# Changing a minibinder against an NAD(P)-binding domain-containing protein

The target comes from an NAD(P)-binding domain-containing protein of Actinomycetes.

Target sequence: MTTTSGNTSTRSAVTVIGLGEMGSALAGVFLDSGHPTTVWNRTPGKADALVAKGARWAATVRDAVAAGPLVIISVKGNAAARRILESAGDALAGRAVVNLTDGTSAEARAVAEWAADQGTEYLHGQIMTIAPGVGHPETVVFYGGAGAVYDRYRSTLRLLGGRGGLIAAGAGIPAL

Starting binder: MSRREREREREREEVREFYRQQGEQAERGIRQLWLFAEENGIDFLDAFHEFSRPFIKRFREEYRELMRRLERRRRR

Structure prediction before any mutation:
């Protein structure tokens, strides 16, 4: 049996959709942590600083989503988030979406229902900080939705904040 | 290490303590909210949104106050 003894692996690709203050901070954290990071925003110029740090700009939502298994979205309102994800079409099938867009629980549930119909695993999340606090070890992020998605991407998601976790998978509050 | 470097380290520690206290407050608040929602038959996720918005607003104001205080100390 032959196994490569190399200890270096490429971190999983992450896509960040939406590059307001929060979204740019999210993408920055993934880039600084060595994740291949693809970004998309309705306004292309918002990505310039991230591209200078090594992010890949995707010209379309479909291309952004196809760039990796994990899609982070943080935009202004869940109606916009839904429309953007809808424009990806069948490219979302088999992907995991983590929606960090502010909104009501009803809005988050509606996006989750739509994602399930697309064969897309879905988490909704709330970062309990402002953009400068993204990535800080003491920052709390709470998630609700598919526990298997959270478990699969736990180490990646905890780059955004070292506290909190999954709170709404029917199991009660995650260990804190 | 230089005195300037020690001062910057102290500032980083003060900022870290700020985030630690905010994180502790968020986690404690969520635990209390969960218990309250369960006791009163309230949908926890609905209650969660009513908790998070004012929390983040207060967080922002306190962060701005901390940054102003640190800036004033640097100008001495």
């Amino acid at each position: 049996m032959t196994t490569t003894s190399g200890n270096t692996s490429t971190r999983s690709a992450v896509t960040v959709i939406g590059l307001g203050e929060m979204g740019s901070a999210l993408a920055g954290v993934f880039l600084d942590s060595g994740h291949p990071t693809t970004v998309w925003n309705r306004t292309p110029g918002k990505a310039d600083a991230l591209v200078a740090k090594g992010a890949r700009w995707a010209a379309t939502v479909r291309d952004a989503v196809a760039a990796g298994p994990l899609v982070i979205i943080s935009v202004k309102g869940n109606a916009a988030a839904r429309r953007i994800l809808e424009s990806a079409g069948d490219a979302l099938a088999g992907r995991a979406v983590v929606n960090l867009t502010d909104g009501t629980s009803a809005e988050a549930r509606a996006v989750a229902e739509w994602a399930a119909d697309q064969g897309t695993e879905y988490l909704h999340g709330q970062i309990m900080t402002i953009a400068p606090g993204v990535g800080h070890p003491e920052t709390v992020v709470f998630y609700g939705g598919a526990g298997a998605v959270y478990d699969r991407y736990r180490s990646t998601l905890r780059l955004l904040g070292g506290r909190g976790g999954l709170i709404a998978a029917g199991a009660g509050i995650p260990a804190l | 290490m230089s005195r300037r470097e020690r001062e910057r380290e102290r500032e980083r520690e003060e900022v870290r303590e700020f985030y630690r206290q905010q994180g502790e407050q968020a986690e404690r608040g969520i635990r209390q909210l969960w218990l309250f929602a369960e006791e009163n038959g309230i949908d926890f996720l609905d209650a969660f949104h009513e908790f998070s918005r004012p929390f983040i607003k207060r967080f922002r104001e306190e962060y701005r106050e901390l940054m102003r205080r640190l800036e004033r100390r640097r100008r001495r």

Every structure and binding outcome here is computed, and none is measured.

## D46E/F55M

Problem: Does D46E/F55M give the target a stronger partner than the template, our running best, which for now is the starting binder?

Solution: No, a weaker one is predicted. In binder helix 2, D46 forms a hydrogen bond with target S105 and a salt bridge with target R109, while the longer glutamate only grazes them. M55 largely loses the phenylalanine's contact with target M128, and binder F51 and F59 lose their packing too. Either change could be responsible.

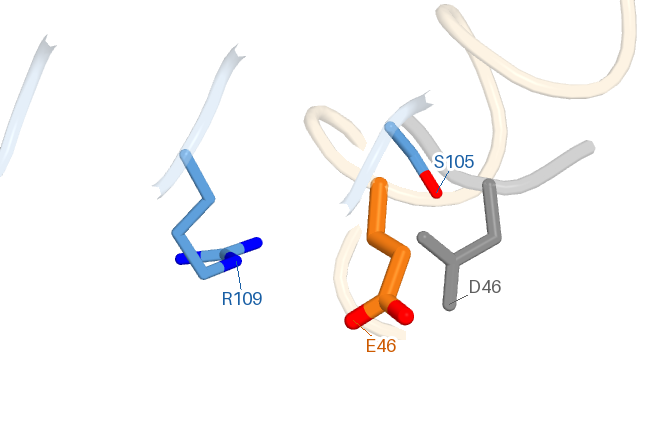
D46E beside target S105 and R109, with the old side chain gray, the new one orange and target residues blue. Throughout, dashed lines are the polar contacts of just the one model drawn; only those that persist from model to model count as bonds in the text.

## R16K/Y19H/R20D/E27L

Problem: With R16K/Y19H/R20D/E27L, would the binder hold the target more firmly?

Solution: No, far less firmly, by prediction. Binder helix 1 gives up the salt bridges from R16 to target E138 and from E27 to target R163, and H19 no longer rests on target G133. D20 also brings a negative charge close to target E138. Poorer charge matching probably outweighs the leucine's new contact with target F142.

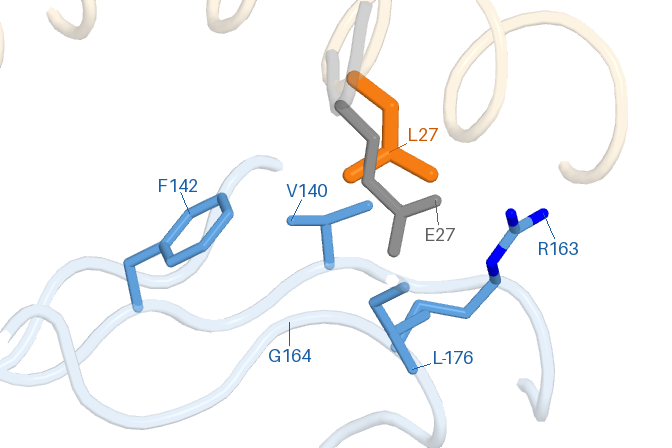
E27L among target V140, F142, R163, G164 and L176.

## E24V/L45K

Problem: Can you tell whether E24V/L45K damages the interface?

Solution: Yes, predicted binding suffers greatly. Binder position 24 only brushes target R163, before and after. In helix 2, L45 lies against target A168, a contact that lysine lacks. These small differences hardly explain so large a drop, though a positive charge may be unwelcome in the vicinity of target R109.

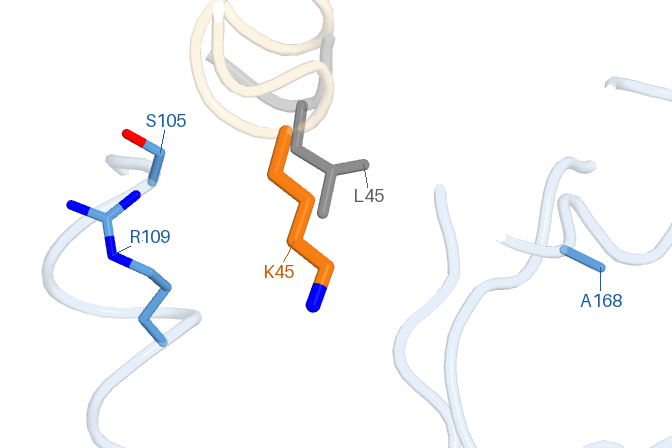
L45K with target S105, R109 and A168.

## E27Q/F51H

Problem: Could you check whether E27Q/F51H makes a stronger partner than the template?

Solution: No, the modelled partner is much weaker. Binder Q27 keeps the glutamate's packing, but offers target R163 a neutral hydrogen bond in place of a salt bridge and loses the bond to the backbone of target G164. H51 leaves target M128, where phenylalanine sat. Both the lost charge and the lost nonpolar contact may matter.

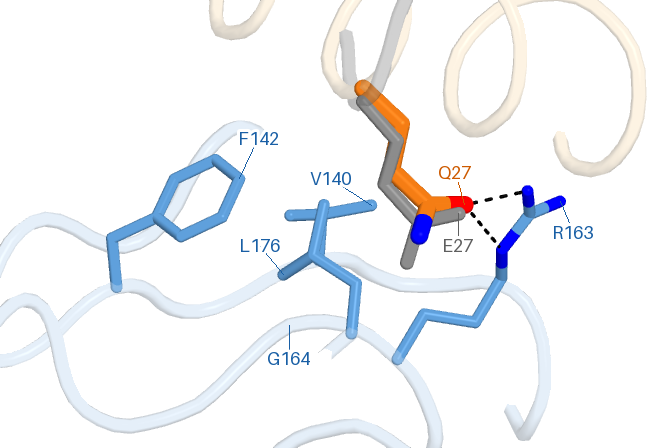
E27Q among target V140, F142, R163, G164 and L176.

## R16S/R31V/H49T/Y63I

Problem: Would a binder carrying R16S/R31V/H49T/Y63I grip the target more firmly?

Solution: No, the expected grip is less firm. Binder H49 lies along target G103, T104 and S105 and hydrogen-bonds to the glycine's backbone, whereas the shorter threonine reaches only the serine. S16 loses the salt bridge to target E138, V31 leaves target L176, and I63 trades target P132 for T129. With several contacts thinning together, no one change can take the blame.

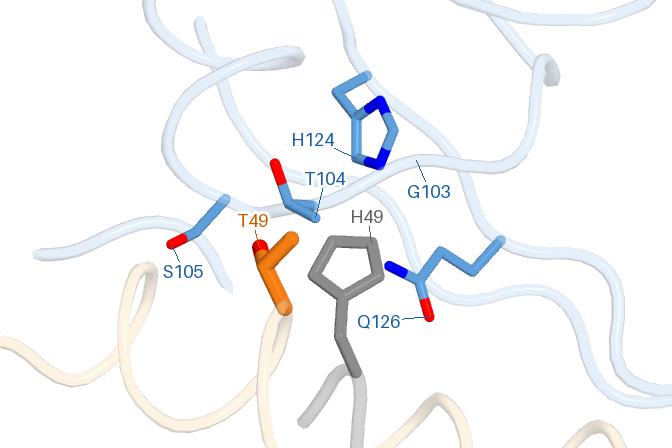
H49T with target G103, T104, S105, H124 and Q126.

## F48L/F55Y

Problem: Does F48L/F55Y harm the interface?

Solution: No, binding is predicted to hold about level, and the template stays. Binder L48 keeps target Q126 but loses the ring's contacts with target F142 and I167, while Y55 still covers target M128. Binder D46 loses its salt bridge, but new hydrogen bonds form to target D102 and the backbone of target S105. These gains may offset the losses.

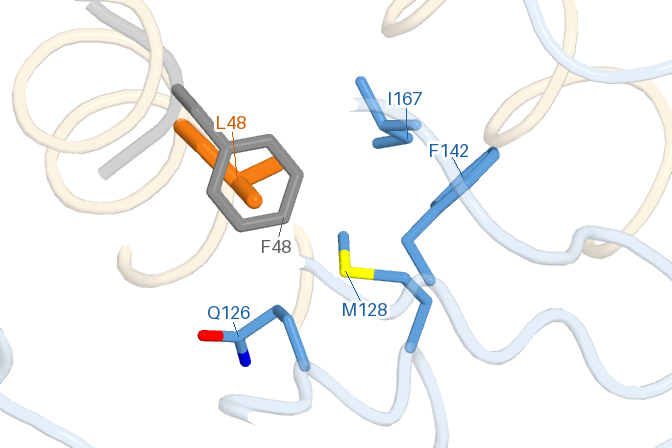
F48L with target Q126, M128, F142 and I167.

## R16D/L45G

Problem: Does the target find a stronger partner in the R16D/L45G mutant?

Solution: Yes, a stronger one is predicted, and both changes enter the template. Binder position 16 exchanges its salt bridge with target E138 for a hydrogen bond to target H136, a plausible partner for a short carboxylate. G45 gives up the leucine's contact with target A168, which suggests that losing this contact is not by itself what hurts E24V/L45K. Neither change is tested alone, so the credit cannot be assigned.

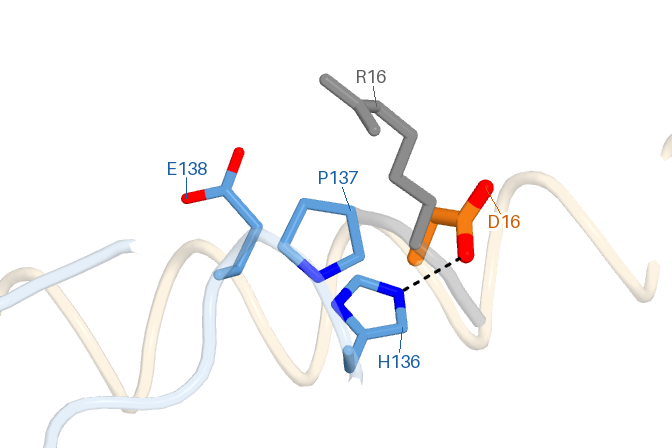
R16D beside target H136, P137 and E138.

## E27R/F48R/F55L/Y63W

Problem: If the new template took on E27R/F48R/F55L/Y63W, would it hold on more firmly?

Solution: No, the computed hold is far less firm. Binder R27 finds a salt bridge with target E138 but sits near the like charge of target R163. R48 hydrogen-bonds to target Q126 while pressing a charged side chain against nonpolar target M128 and F142. Both placements are probably costly. L55 slips off target M128, and W63 keeps the tyrosine's contacts.

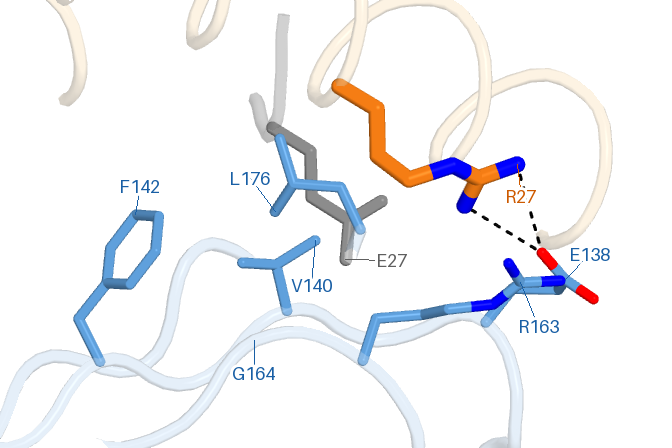
E27R among target E138, V140, F142 and R163.

## Y19M/E24F/E27L/R60E

Problem: Would you say that Y19M/E24F/E27L/R60E damages the interface?

Solution: Yes, binding is expected to suffer badly. Binder M19 and E60 keep their predecessors' packing, with M19 adding target P132, while F24 finds no lasting partner. L27 again gains nonpolar contacts at the expense of the salt bridge to target R163 and the backbone bond to target G164. That recurring loss suggests this site needs more than packing.

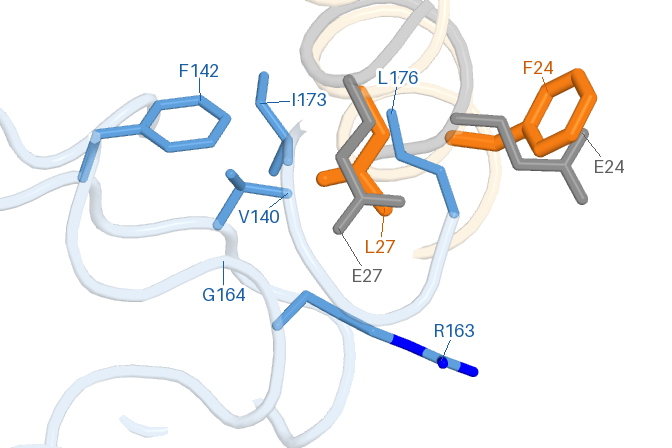
E27L and E24F with target V140, F142, R163, G164, I173 and L176.

## A26R/E27S/R53E/F55L

Problem: Is the A26R/E27S/R53E/F55L mutant a stronger partner than the template?

Solution: No, it is predicted to be far weaker. It cannot be placed reliably on the target, so only the old contacts guide us. Binder A26 nestles against target M128 and V140, where arginine may not fit. The changes also remove the carboxylate that pairs with target R163 and a ring that covers target M128. Binder R53 only skims target D102.

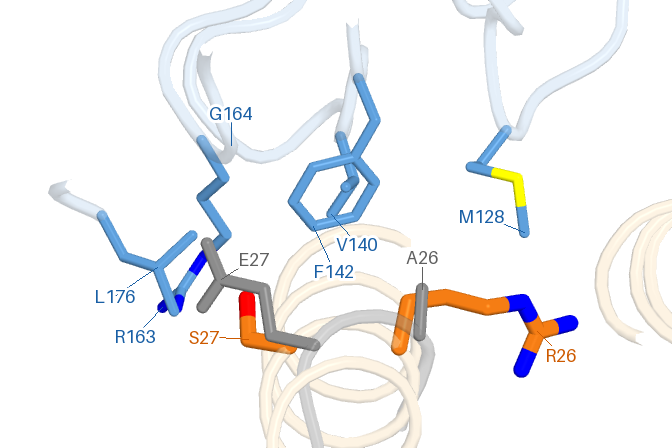
E27S and A26R with target M128, V140, F142 and R163.

## E24N/H49R/S52A/F59Q

Problem: Given E24N/H49R/S52A/F59Q, would the binder hold the target more firmly?

Solution: Yes, more firmly by prediction, and all four changes enter the template. Binder R49 keeps the backbone bond to target G103, adding a salt bridge to target D102 and hydrogen bonds to target H124 and Q126. Where F59 offered only packing, Q59 hydrogen-bonds to target T129 and the backbone of target M128 and I130. N24 bonds to target R163, and A52 preserves the serine's contacts.

Long polar side chains seem to suit these target loops, whose backbone groups are available for bonding, although no change is isolated. Binder E27 loses its bond to target G164 but keeps its salt bridge, suggesting that the charge pair matters more.

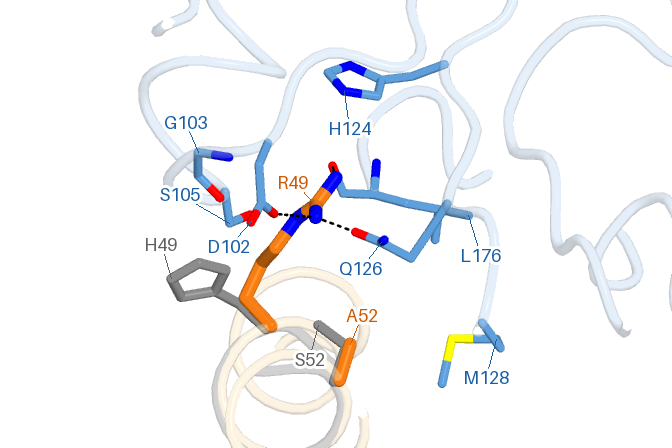
H49R and S52A with target D102, G103, H124, Q126 and M128.

## E27Y/W34I/F55T/I56L

Problem: Can you judge whether E27Y/W34I/F55T/I56L harms this template's interface?

Solution: Yes, modelled binding suffers. Binder Y27 regains the backbone bond to target G164 but cannot supply the salt bridge to target R163. The smaller I34 scarcely reaches target I167, on which tryptophan rested. T55 and L56 still touch target M128, yet nearby Q59 loses its bonds to target T129 and I130, so part of the cost may be indirect.

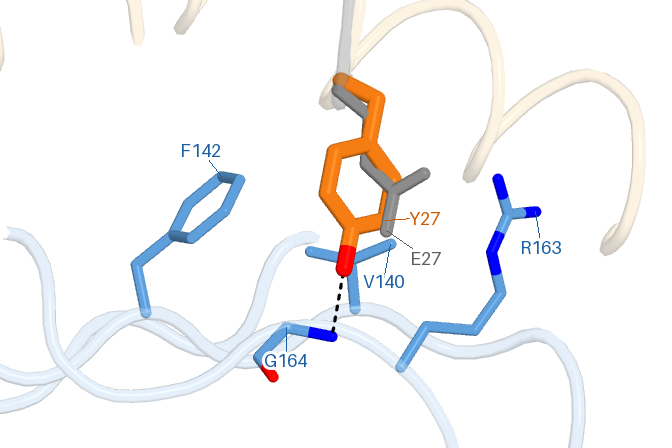
E27Y among target V140, F142, R163 and G164.

## Y19R/G23F/A26P/F48M

Problem: Does Y19R/G23F/A26P/F48M offer the target a stronger partner?

Solution: No, a far weaker one is predicted, with no trustworthy bound arrangement. In the template, binder Y19 bonds to the backbone of target G133, and F48 contacts target Q126, F142, I167 and L176. Replacing them puts those contacts at risk. Phenylalanine may also crowd the gap between binder G23 and target E138, V140 and R163, while P26 could distort helix 1.

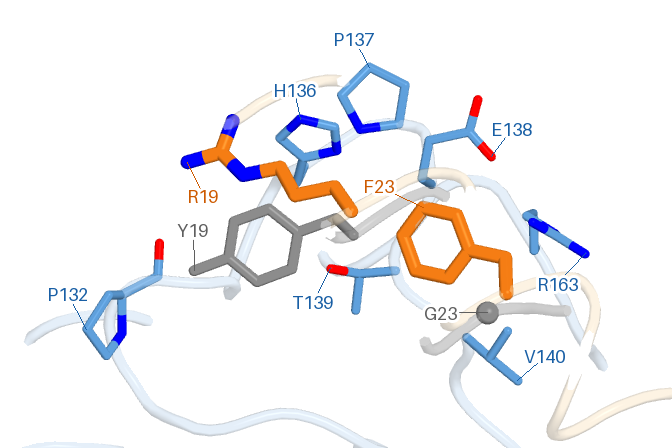
Y19R and G23F laid onto the template's pose, with target H136, E138, V140 and R163.

## Y19W/R20E/E27P/R49N

Problem: Would the hold on the target be firmer with Y19W/R20E/E27P/R49N?

Solution: No, the expected hold is much looser. Binder N49 loses the arginine's whole polar network, probably because it is short and uncharged. P27 removes the salt bridge to target R163 and may bend helix 1. W19 packs more widely but drops the bond to target G133, and E20 sets an acid against target E138. Any of these could contribute.

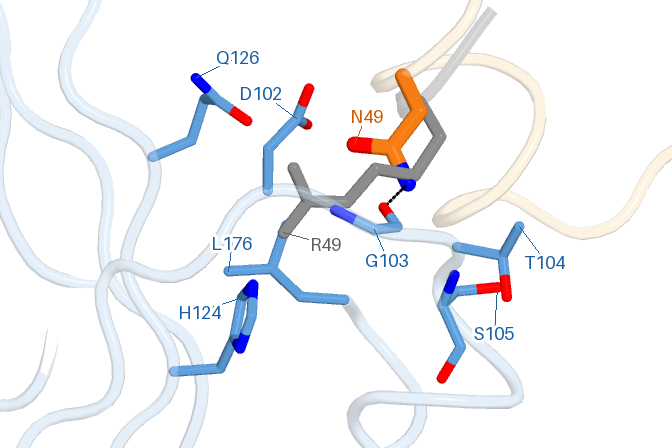
R49N with target D102, G103, S105, H124 and Q126.

## E7L/L33A

Problem: Can you tell whether E7L/L33A damages the interface?

Solution: No, computed binding stays about the same, and the changes are not kept. Neither of these helix 1 positions engages the target steadily, before or after. Contacts shift elsewhere, including loss of the bond from binder R49 to target H124, with no evident net cost.

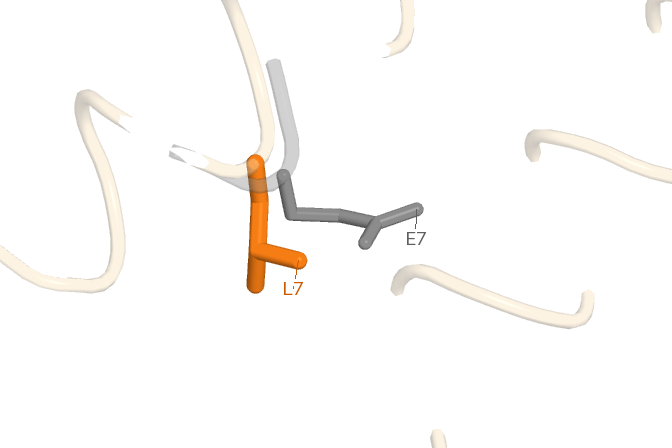
E7L, with no target residue close enough to be drawn.

## The final design and what the target wants

The best design overall carries R16D/E24N/L45G/H49R/S52A/F59Q. It is predicted to bind better than the starting binder, and its interface is modelled with confidence.

Final binder: MSRREREREREREEVDEFYRQQGNQAERGIRQLWLFAEENGIDFGDAFREFARPFIKRQREEYRELMRRLERRRRR

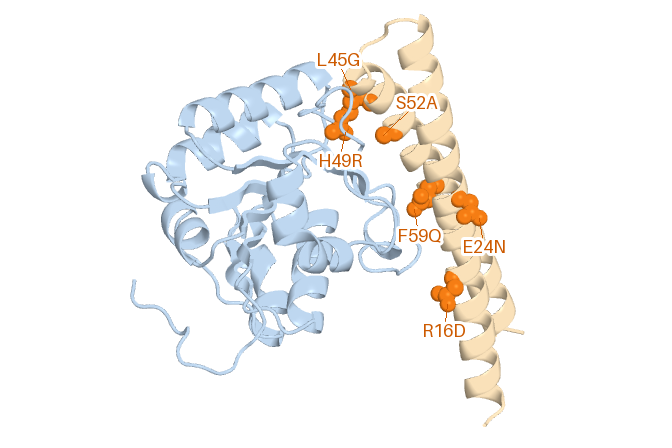
The final complex, with the target pale blue, the binder pale orange and side chains that differ from the start as orange spheres.

The predictions favor a nonpolar center flanked by well-matched polar groups. Binder A26, F51, A52, F55 and I56 gather around target M128, while binder I30, W34, F44 and F48 cover the patch formed by target F142 and I167. Leucine at binder position 48 and tyrosine at 55 are tolerated together.

In binder helix 1, the favored residues are glutamate at 27 and asparagine at 24 for target R163, aspartate at 16 for target H136, and tyrosine at 19 for target G133. Every mutant that replaces E27 fares worse, though each carries other changes too. In helix 2, the predictions favor arginine at 49 to reach target D102, H124 and Q126, and glutamine at 59 to bond with the target loop from M128 to I130.

Because the changes come in groups, what to avoid is also an inference. The predictions disfavor like charges facing target E138 or R163, bulky residues at binder positions 23 and 26, positive charges at binder positions 45 and 48, and proline within helix 1.